# Nanobody substitutions against an EVE domain-containing protein

The only tryptophan in the target, an EVE domain-containing protein from Planctomycetota, sat on a strand within a binding site made mostly of loops. With a nearby phenylalanine, it offered the binder, a nanobody, a hydrophobic patch among polar and charged residues. Nothing was measured: all structures and effects on binding were predicted by a model.

Target sequence: MATFLLKTEPGTFSYDDLVRDGRCTWDGVTNPAALQAIRSMKKGDEAMIYHTGDEKAVVGLAKVTRAAYEDPARPGLNDRGEPKFAVVDLSPLRAVKSPLTLADIKADKRFTAFALVKQGRLSVMPVPDALAKAIREKTGL

Starting nanobody: QLQLVESGGGLVQAGGSMRLSCAASRNIDFYFMGWHRQAPGKQRELVAKINGDRINYADSVKGRFTISRDNTKNTVYLQMNSLKVEDTAVYYCAAAEDIASPHYWGQGTQVTVSS

Predicted complex (target, then binder):
């Protein structure tokens, strides 16, 4: 089981929207590095949902229910035979007890090299196991 | 750069109807689209959004407002029925090209509902 962090603008799609709907297809990702992270997800992996904009915080946890496949609205494969515009299916697990903000993360030296801190434009990233444990402890996940 | 232009606002009596339009300067087939509003002295709030097959409404407008899109005209609509004085606001069209991206915003169109 691997853990990922997925950014979303909550006015576009929020963790509350995911909970209300019971599931989603995580689509609309265009950044090549983020797409590569999506392609690496497996069924049973976990996704920490991060709200961008004014919140800038980890707000909830989801489970990957279907590994990467072609976005039906944007079909096609890349040169390696993988989905060019890859999507995954998620279901909600639980909301955080306490949001963990970007400011909180930047204040904690364990996260100095974490992609959320170093690559501000990256919207999907793996979370190293030690950091995933730290985030779960801070958020009550 | 994507440009969004709202139209269709104006003055309407409570209980009335109004349709807002948002014309986009480029193809919007794969954009996340929505309507937001800002009443005087209040923060901008979501009214309705459409993203692929998924449509969501604010609780305060459910059953009264309908968002739709016509991709052949690069246009998003907001049909507003059973209007209330509380619906008075500047209405903004919003678009995002990526789920994590900040929105493009239109200039807004005033909707005033008189009692």
């Amino acid at each position: 089981m691997a853990t990922f962090l997925l950014k979303t603008e909550p006015g576009t799609f929020s963790y509350d929207d995911l909970v209300r709907d019971g599931r989603c297809t995580w689509d609309g990702v265009t950044n090549p590095a983020a797409l590569q992270a999506i392609r690496s997800m497996k069924k049973g992996d976990e996704a920490m949902i991060y709200h961008t904009g004014d919140e800038k915080a980890v707000v909830g946890l989801a489970k990957v229910t279907r590994a990467a496949y072609e976005d039906p609205a944007r079909p096609g494969l890349n040169d390696r035979g993988e989905p060019k515009f890859a999507v995954v299916d998620l279901s909600p697990l639980r909301a955080v007890k306490s949001p963990l903000t970007l400011a909180d993360i930047k204040a904690d030296k364990r996260f100095t090299a974490f992609a959320l801190v170093k690559q501000g434009r990256l919207s999907v990233m793996p979370v190293p196991d030690a950091l995933a444990k730290a985030i779960r402890e801070k958020t009550g996940l | 750069q994507l440009q969004l232009v709202e139209s269709g606002g104006g003055l309407v009596q409570a209980g009335g109807s109004m349709r807002l339009s948002c014309a986009a300067s480029r193809n919007i087939d794969f954009y996340f689209m929505g309507w937001h509003r800002q009443a005087p002295g209040k923060q901008r709030e979501l009214v309705a959004k459409i993203n692929g097959d998924r449509i969501n409404y604010a609780d305060s407008v459910k059953g009264r407002f309908t968002i739709s899109r016509d991709n052949t005209k690069n246009t998003v609509y907001l049909q507003m029925n059973s209007l209330k004085v509380e619906d008075t606001a500047v209405y903004y069209c919003a678009a995002a090209e990526d789920i994590a991206s900040p929105h493009y915003w239109g200039q807004g169109t005033q909707v005033t509902v008189s009692s």

Residues were numbered sequentially along each chain, without an antibody numbering scheme. Each mutant was made from the incumbent, the best design up to that point, and compared with it.

## R54F

In the R54F mutant, the binder's predicted hold on the target was far weaker. R54, in CDR2, had rested against target F13 and C24 and formed a salt bridge with D21. The mutant could not be placed reliably on the target. Phenylalanine can pack but cannot pair with a carboxylate, so the lost charge was a plausible cause.

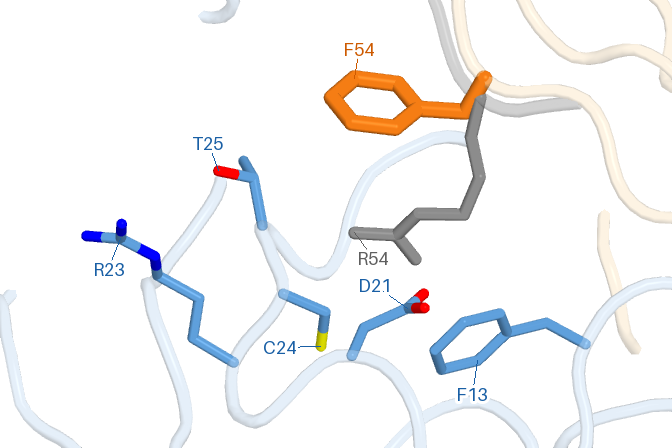
R54F laid onto the earlier design's pose, with the old side chain gray, the new one orange, and target residues including F13, D21 and C24 blue. These views use one predicted model apiece and draw its polar contacts as dashes; the discussion ignores those that don't recur across predictions.

## D98W

The binder was altered by D98W, and its modelled grip loosened greatly. D98, in CDR3, had hydrogen-bonded to both the backbone and the side chain of target T30. No dependable complex emerged with tryptophan, whose bulky ring probably could not replace a carboxylate as an acceptor for this loop.

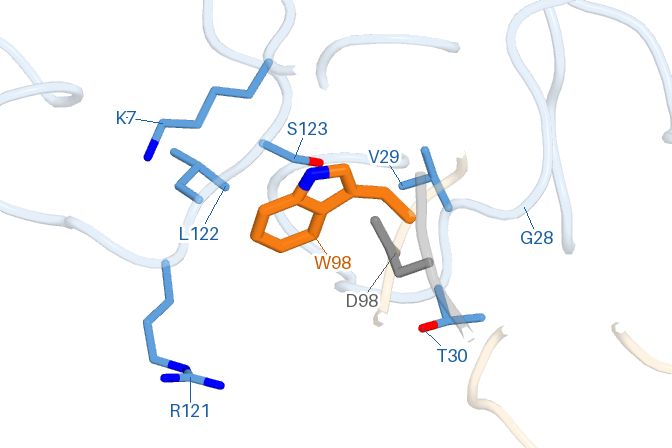
D98W beside target G28, V29, T30 and S123.

## I99N

Compared with the incumbent, the binder carrying I99N showed a large loss of predicted affinity. I99, in CDR3, had nestled against target T8, F13 and W26 while its backbone bonded to those of E9 and G28. The mutant's position was uncertain. Asparagine is similar in size but polar, and burying its amide against aromatic rings was probably costly.

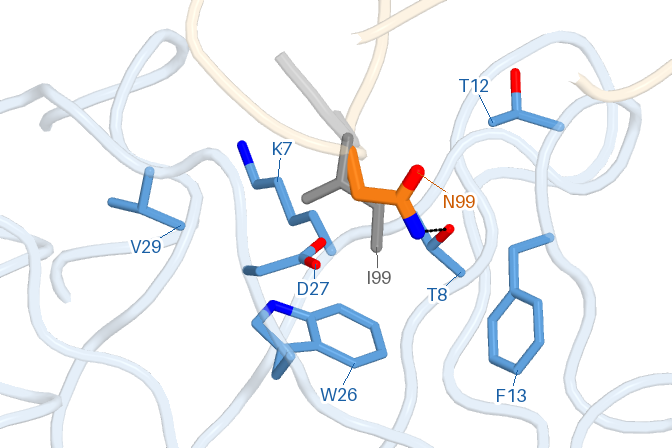
I99N among target T8, F13 and W26.

## N56V

According to the model, N56V likely had no effect on binding, and it was not kept. N56, in CDR2, had only grazed target R20 and D21, and valine grazed R20 alone, as suited a position at the rim. Binder R54 also came near the like-charged target R20, with no evident net penalty.

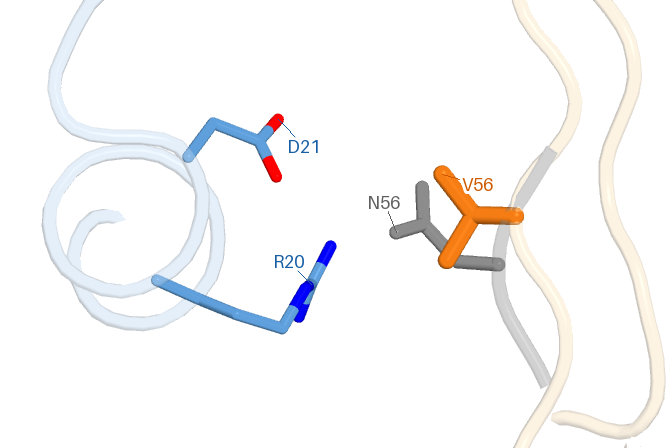
N56V near target R20 and D21.

## D98E

Swapped into the incumbent, D98E boosted predicted binding and was carried forward. Glutamate preserved the hydrogen bonds to the backbone and side chain of target T30 and added packing against G28 and T30. Its extra methylene apparently let it lie along the loop while presenting the same acidic group.

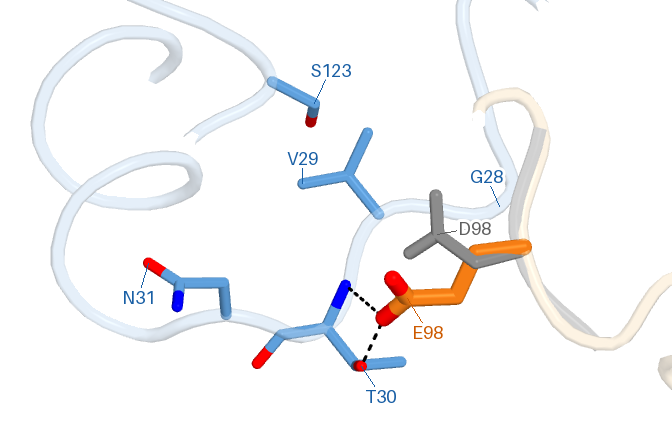
D98E alongside target G28, V29, T30 and N31.

## E98Y

In the E98Y mutant, the computed hold on the target was much weaker. Binder E98 had both packed along the target loop and bonded to T30, whereas tyrosine left no credible binding arrangement. Together with D98W, this suggested that the position needed a carboxylate, had little room for a large ring, or both.

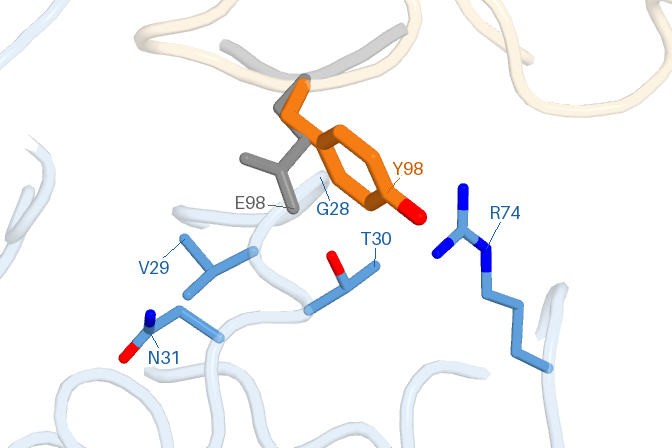
E98Y laid onto the earlier design's pose, with target G28, T30, N31 and R74.

## A100E

The A100E substitution sharply loosened the binder's predicted grip. A100, in CDR3, had sat against target K7, and the mutant's contacts could not be established. An acid might seem a good partner for that lysine, but target E9 also lay nearby. Crowding or charge repulsion may have outweighed any attraction.

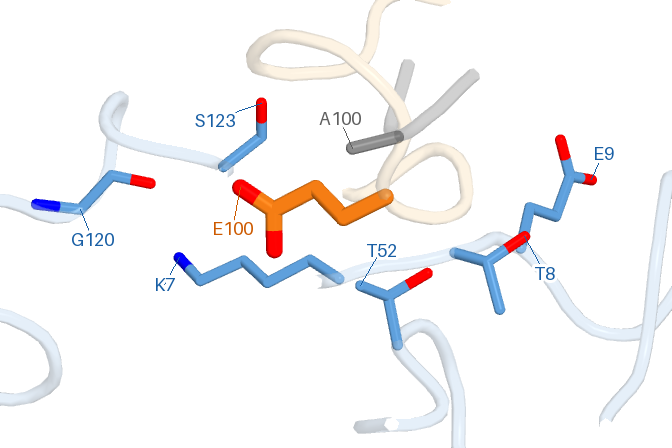
A100E with target K7, E9, T52 and S123.

## F30L

Relative to the incumbent, the binder carrying F30L showed essentially no change in predicted affinity, so F30 stayed. Both side chains at this CDR1 position leaned on target A73 and R74, and the leucine mutant added a backbone hydrogen bond to R74. The contact seemed to have no particular need for an aromatic ring.

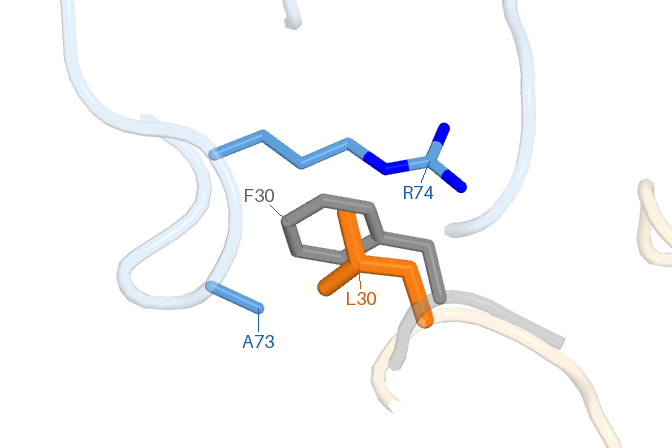
F30L next to target A73 and R74.

## K49R, E98H and H103S

By the model's account, K49R, E98H and H103S together likely diminished binding severely. K49, in CDR2, had formed a salt bridge with target D17, packed against T12 and bonded to its backbone. In CDR3, E98 had held target T30, while H103 had hydrogen-bonded to target E9 and T12 and lain against E9 and G11.

The mutant had no trustworthy placement. Losing the acid at binder position 98 fitted the earlier results there, but the blame could not be divided among the substitutions.

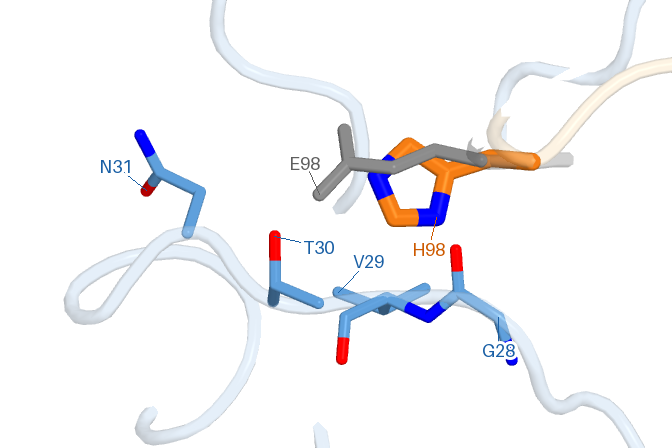
E98H laid onto the earlier design's pose, with target G28, V29, T30 and N31.

## H103Y

Introduced into the incumbent, H103Y impaired predicted binding. Tyrosine lay against target G11 and T12 and hydrogen-bonded to their backbones and to the T12 side chain. However, histidine's contacts with target E9 disappeared, and binder F30 lost its packing against target A73. Accommodating the tyrosine may have shifted the binder at a cost that the new bonds did not repay.

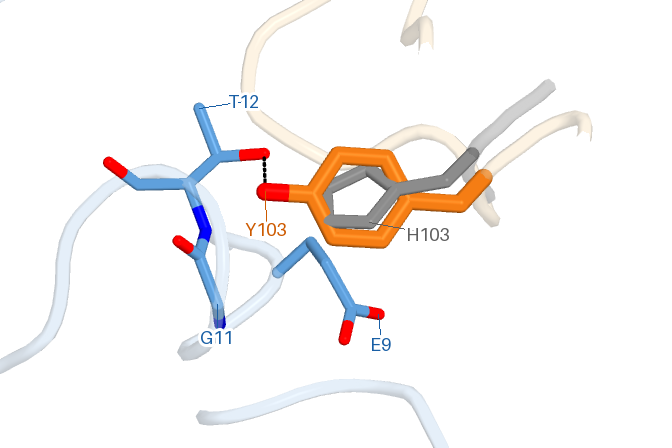
H103Y beside target E9, G11 and T12.

## H103F

In the H103F mutant, the modelled hold on the target was stronger, and this design, which also carried D98E, became the incumbent. Phenylalanine gave up histidine's hydrogen bonds and packed across target E9, G11 and T12. This stretch of loop apparently rewarded a flat, nonpolar cover. The contrast with tyrosine pointed to the hydroxyl as that residue's liability, since the two are otherwise alike.

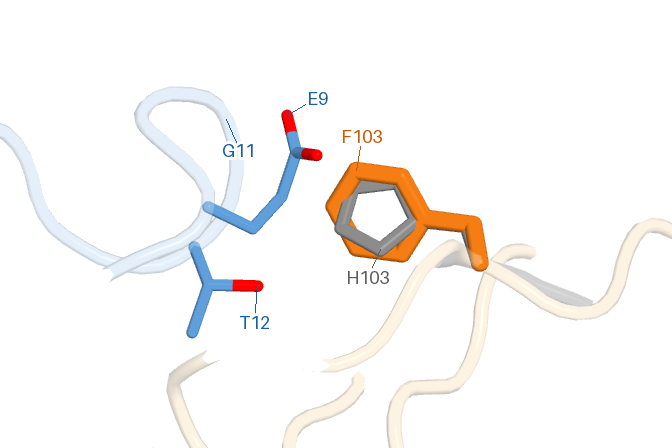
H103F beside target E9, G11 and T12.

## F32R, R54S and I99L

The binder was altered by F32R, R54S and I99L, which left its predicted grip far looser. F32, in CDR1, had covered target T12 and G28. Binder R54 by now paired with target D27, and binder I99 still occupied the patch at W26.

No convincing complex was obtained. Placing a charge at a packing site, removing a salt bridge and changing the branching of a hydrophobic side chain could each have hurt, but none of these substitutions was tried alone.

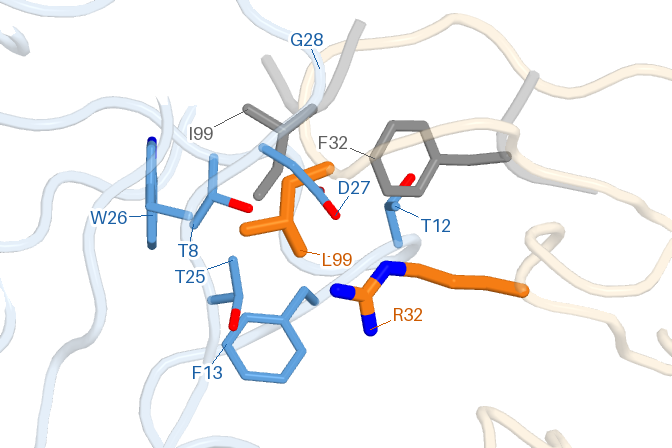
I99L and F32R with target T8, T12, F13, W26 and G28.

## F103D

Against the incumbent, the binder carrying F103D showed a steep loss of computed affinity. The binder's ring had spanned target E9, G11 and T12, and with aspartate the model settled on no clear binding mode. The substitution probably removed useful packing surface while bringing a negative charge toward E9.

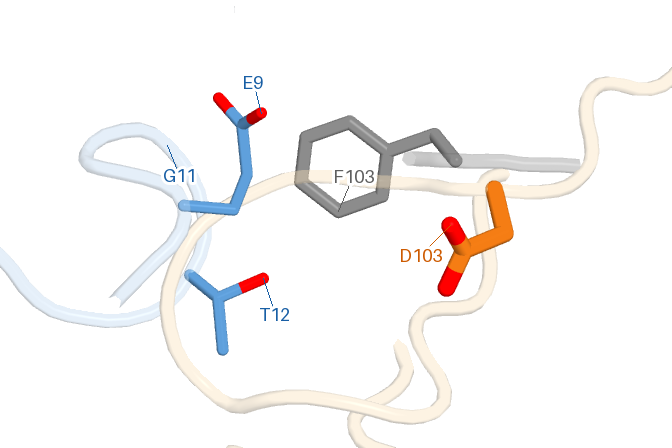
F103D laid onto the earlier design's pose, with target E9, G11 and T12.

## N51Y, E98D and S101G

The model indicated that N51Y, E98D and S101G together likely enhanced binding, and all were carried forward. N51, in CDR2, had made no stable contact, whereas tyrosine brushed target D27 and G28. Binder position 101, in CDR3, only skimmed target E9 before and after. Returning to D98 kept the bonds to target T30 but gave up glutamate's packing along G28, V29 and T30 and its bond to the N31 backbone.

Nearby, binder I99 gained a backbone hydrogen bond to target T12 and traded packing against T8 for G28. Binder A100 gained a backbone hydrogen bond to target T52. Glycine's flexibility may have let CDR3 settle differently, but no substitution could be credited individually. In particular, the result did not show that aspartate was preferable at position 98, where the only isolated comparison had favored glutamate.

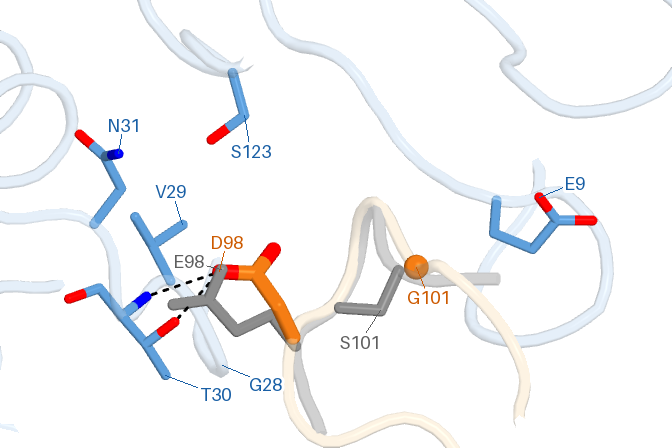
E98D and S101G with target E9, G28, T30 and N31.

## N56S

Placed in the incumbent, N56S did not appreciably alter predicted binding and was not retained. Asparagine and serine alike made only glancing contact with target R20. As with valine, the side chain seemed too peripheral to matter much.

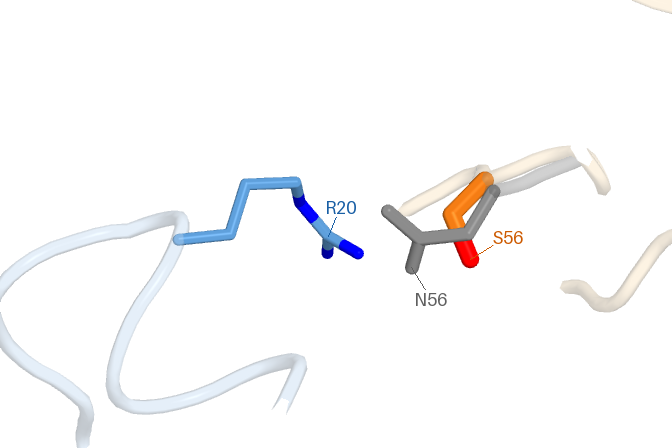
N56S near target R20.

## The final design

The best design came from the N51Y, E98D and S101G mutant and was predicted to bind far better than the start, with a confidently modelled interface. Because position 98 had reverted to aspartate, its net substitutions were N51Y, S101G and H103F.

Final nanobody: QLQLVESGGGLVQAGGSMRLSCAASRNIDFYFMGWHRQAPGKQRELVAKIYGDRINYADSVKGRFTISRDNTKNTVYLQMNSLKVEDTAVYYCAAAEDIAGPFYWGQGTQVTVSS

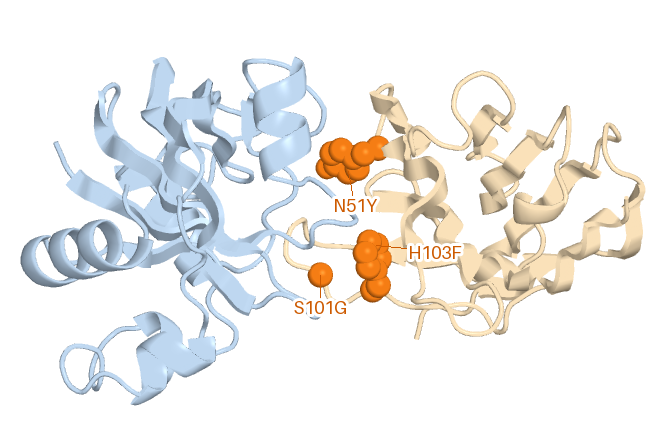
The whole final complex, with the target pale blue, the binder pale orange, and side chains that differ from the start as orange spheres.

## What the target wanted from a binder

The predictions favored an interface centered on CDR3. Hydrophobic I99 met target F13 and W26 while its backbone paired with those of E9 and G28. On either side, the binder did best with an acid at position 98 to hydrogen-bond with target T30, and with the small A100 against target K7. Phenylalanine was the best residue tried at binder position 103, covering target E9, G11 and T12.

Around this core, the favored design kept positive charges at K49 and R54, opposite target D17 and D27, and nonpolar packing from F32 onto target T12 and G28. Binder position 30 accepted phenylalanine or leucine, and position 56 tolerated both replacements tried. Y51 and G101 were supported only as part of a combination.

The predictions argued against large aromatics at binder position 98, a polar amide at 99, acids at 100 or 103, tyrosine at 103, and exchanging the charged R54 for phenylalanine.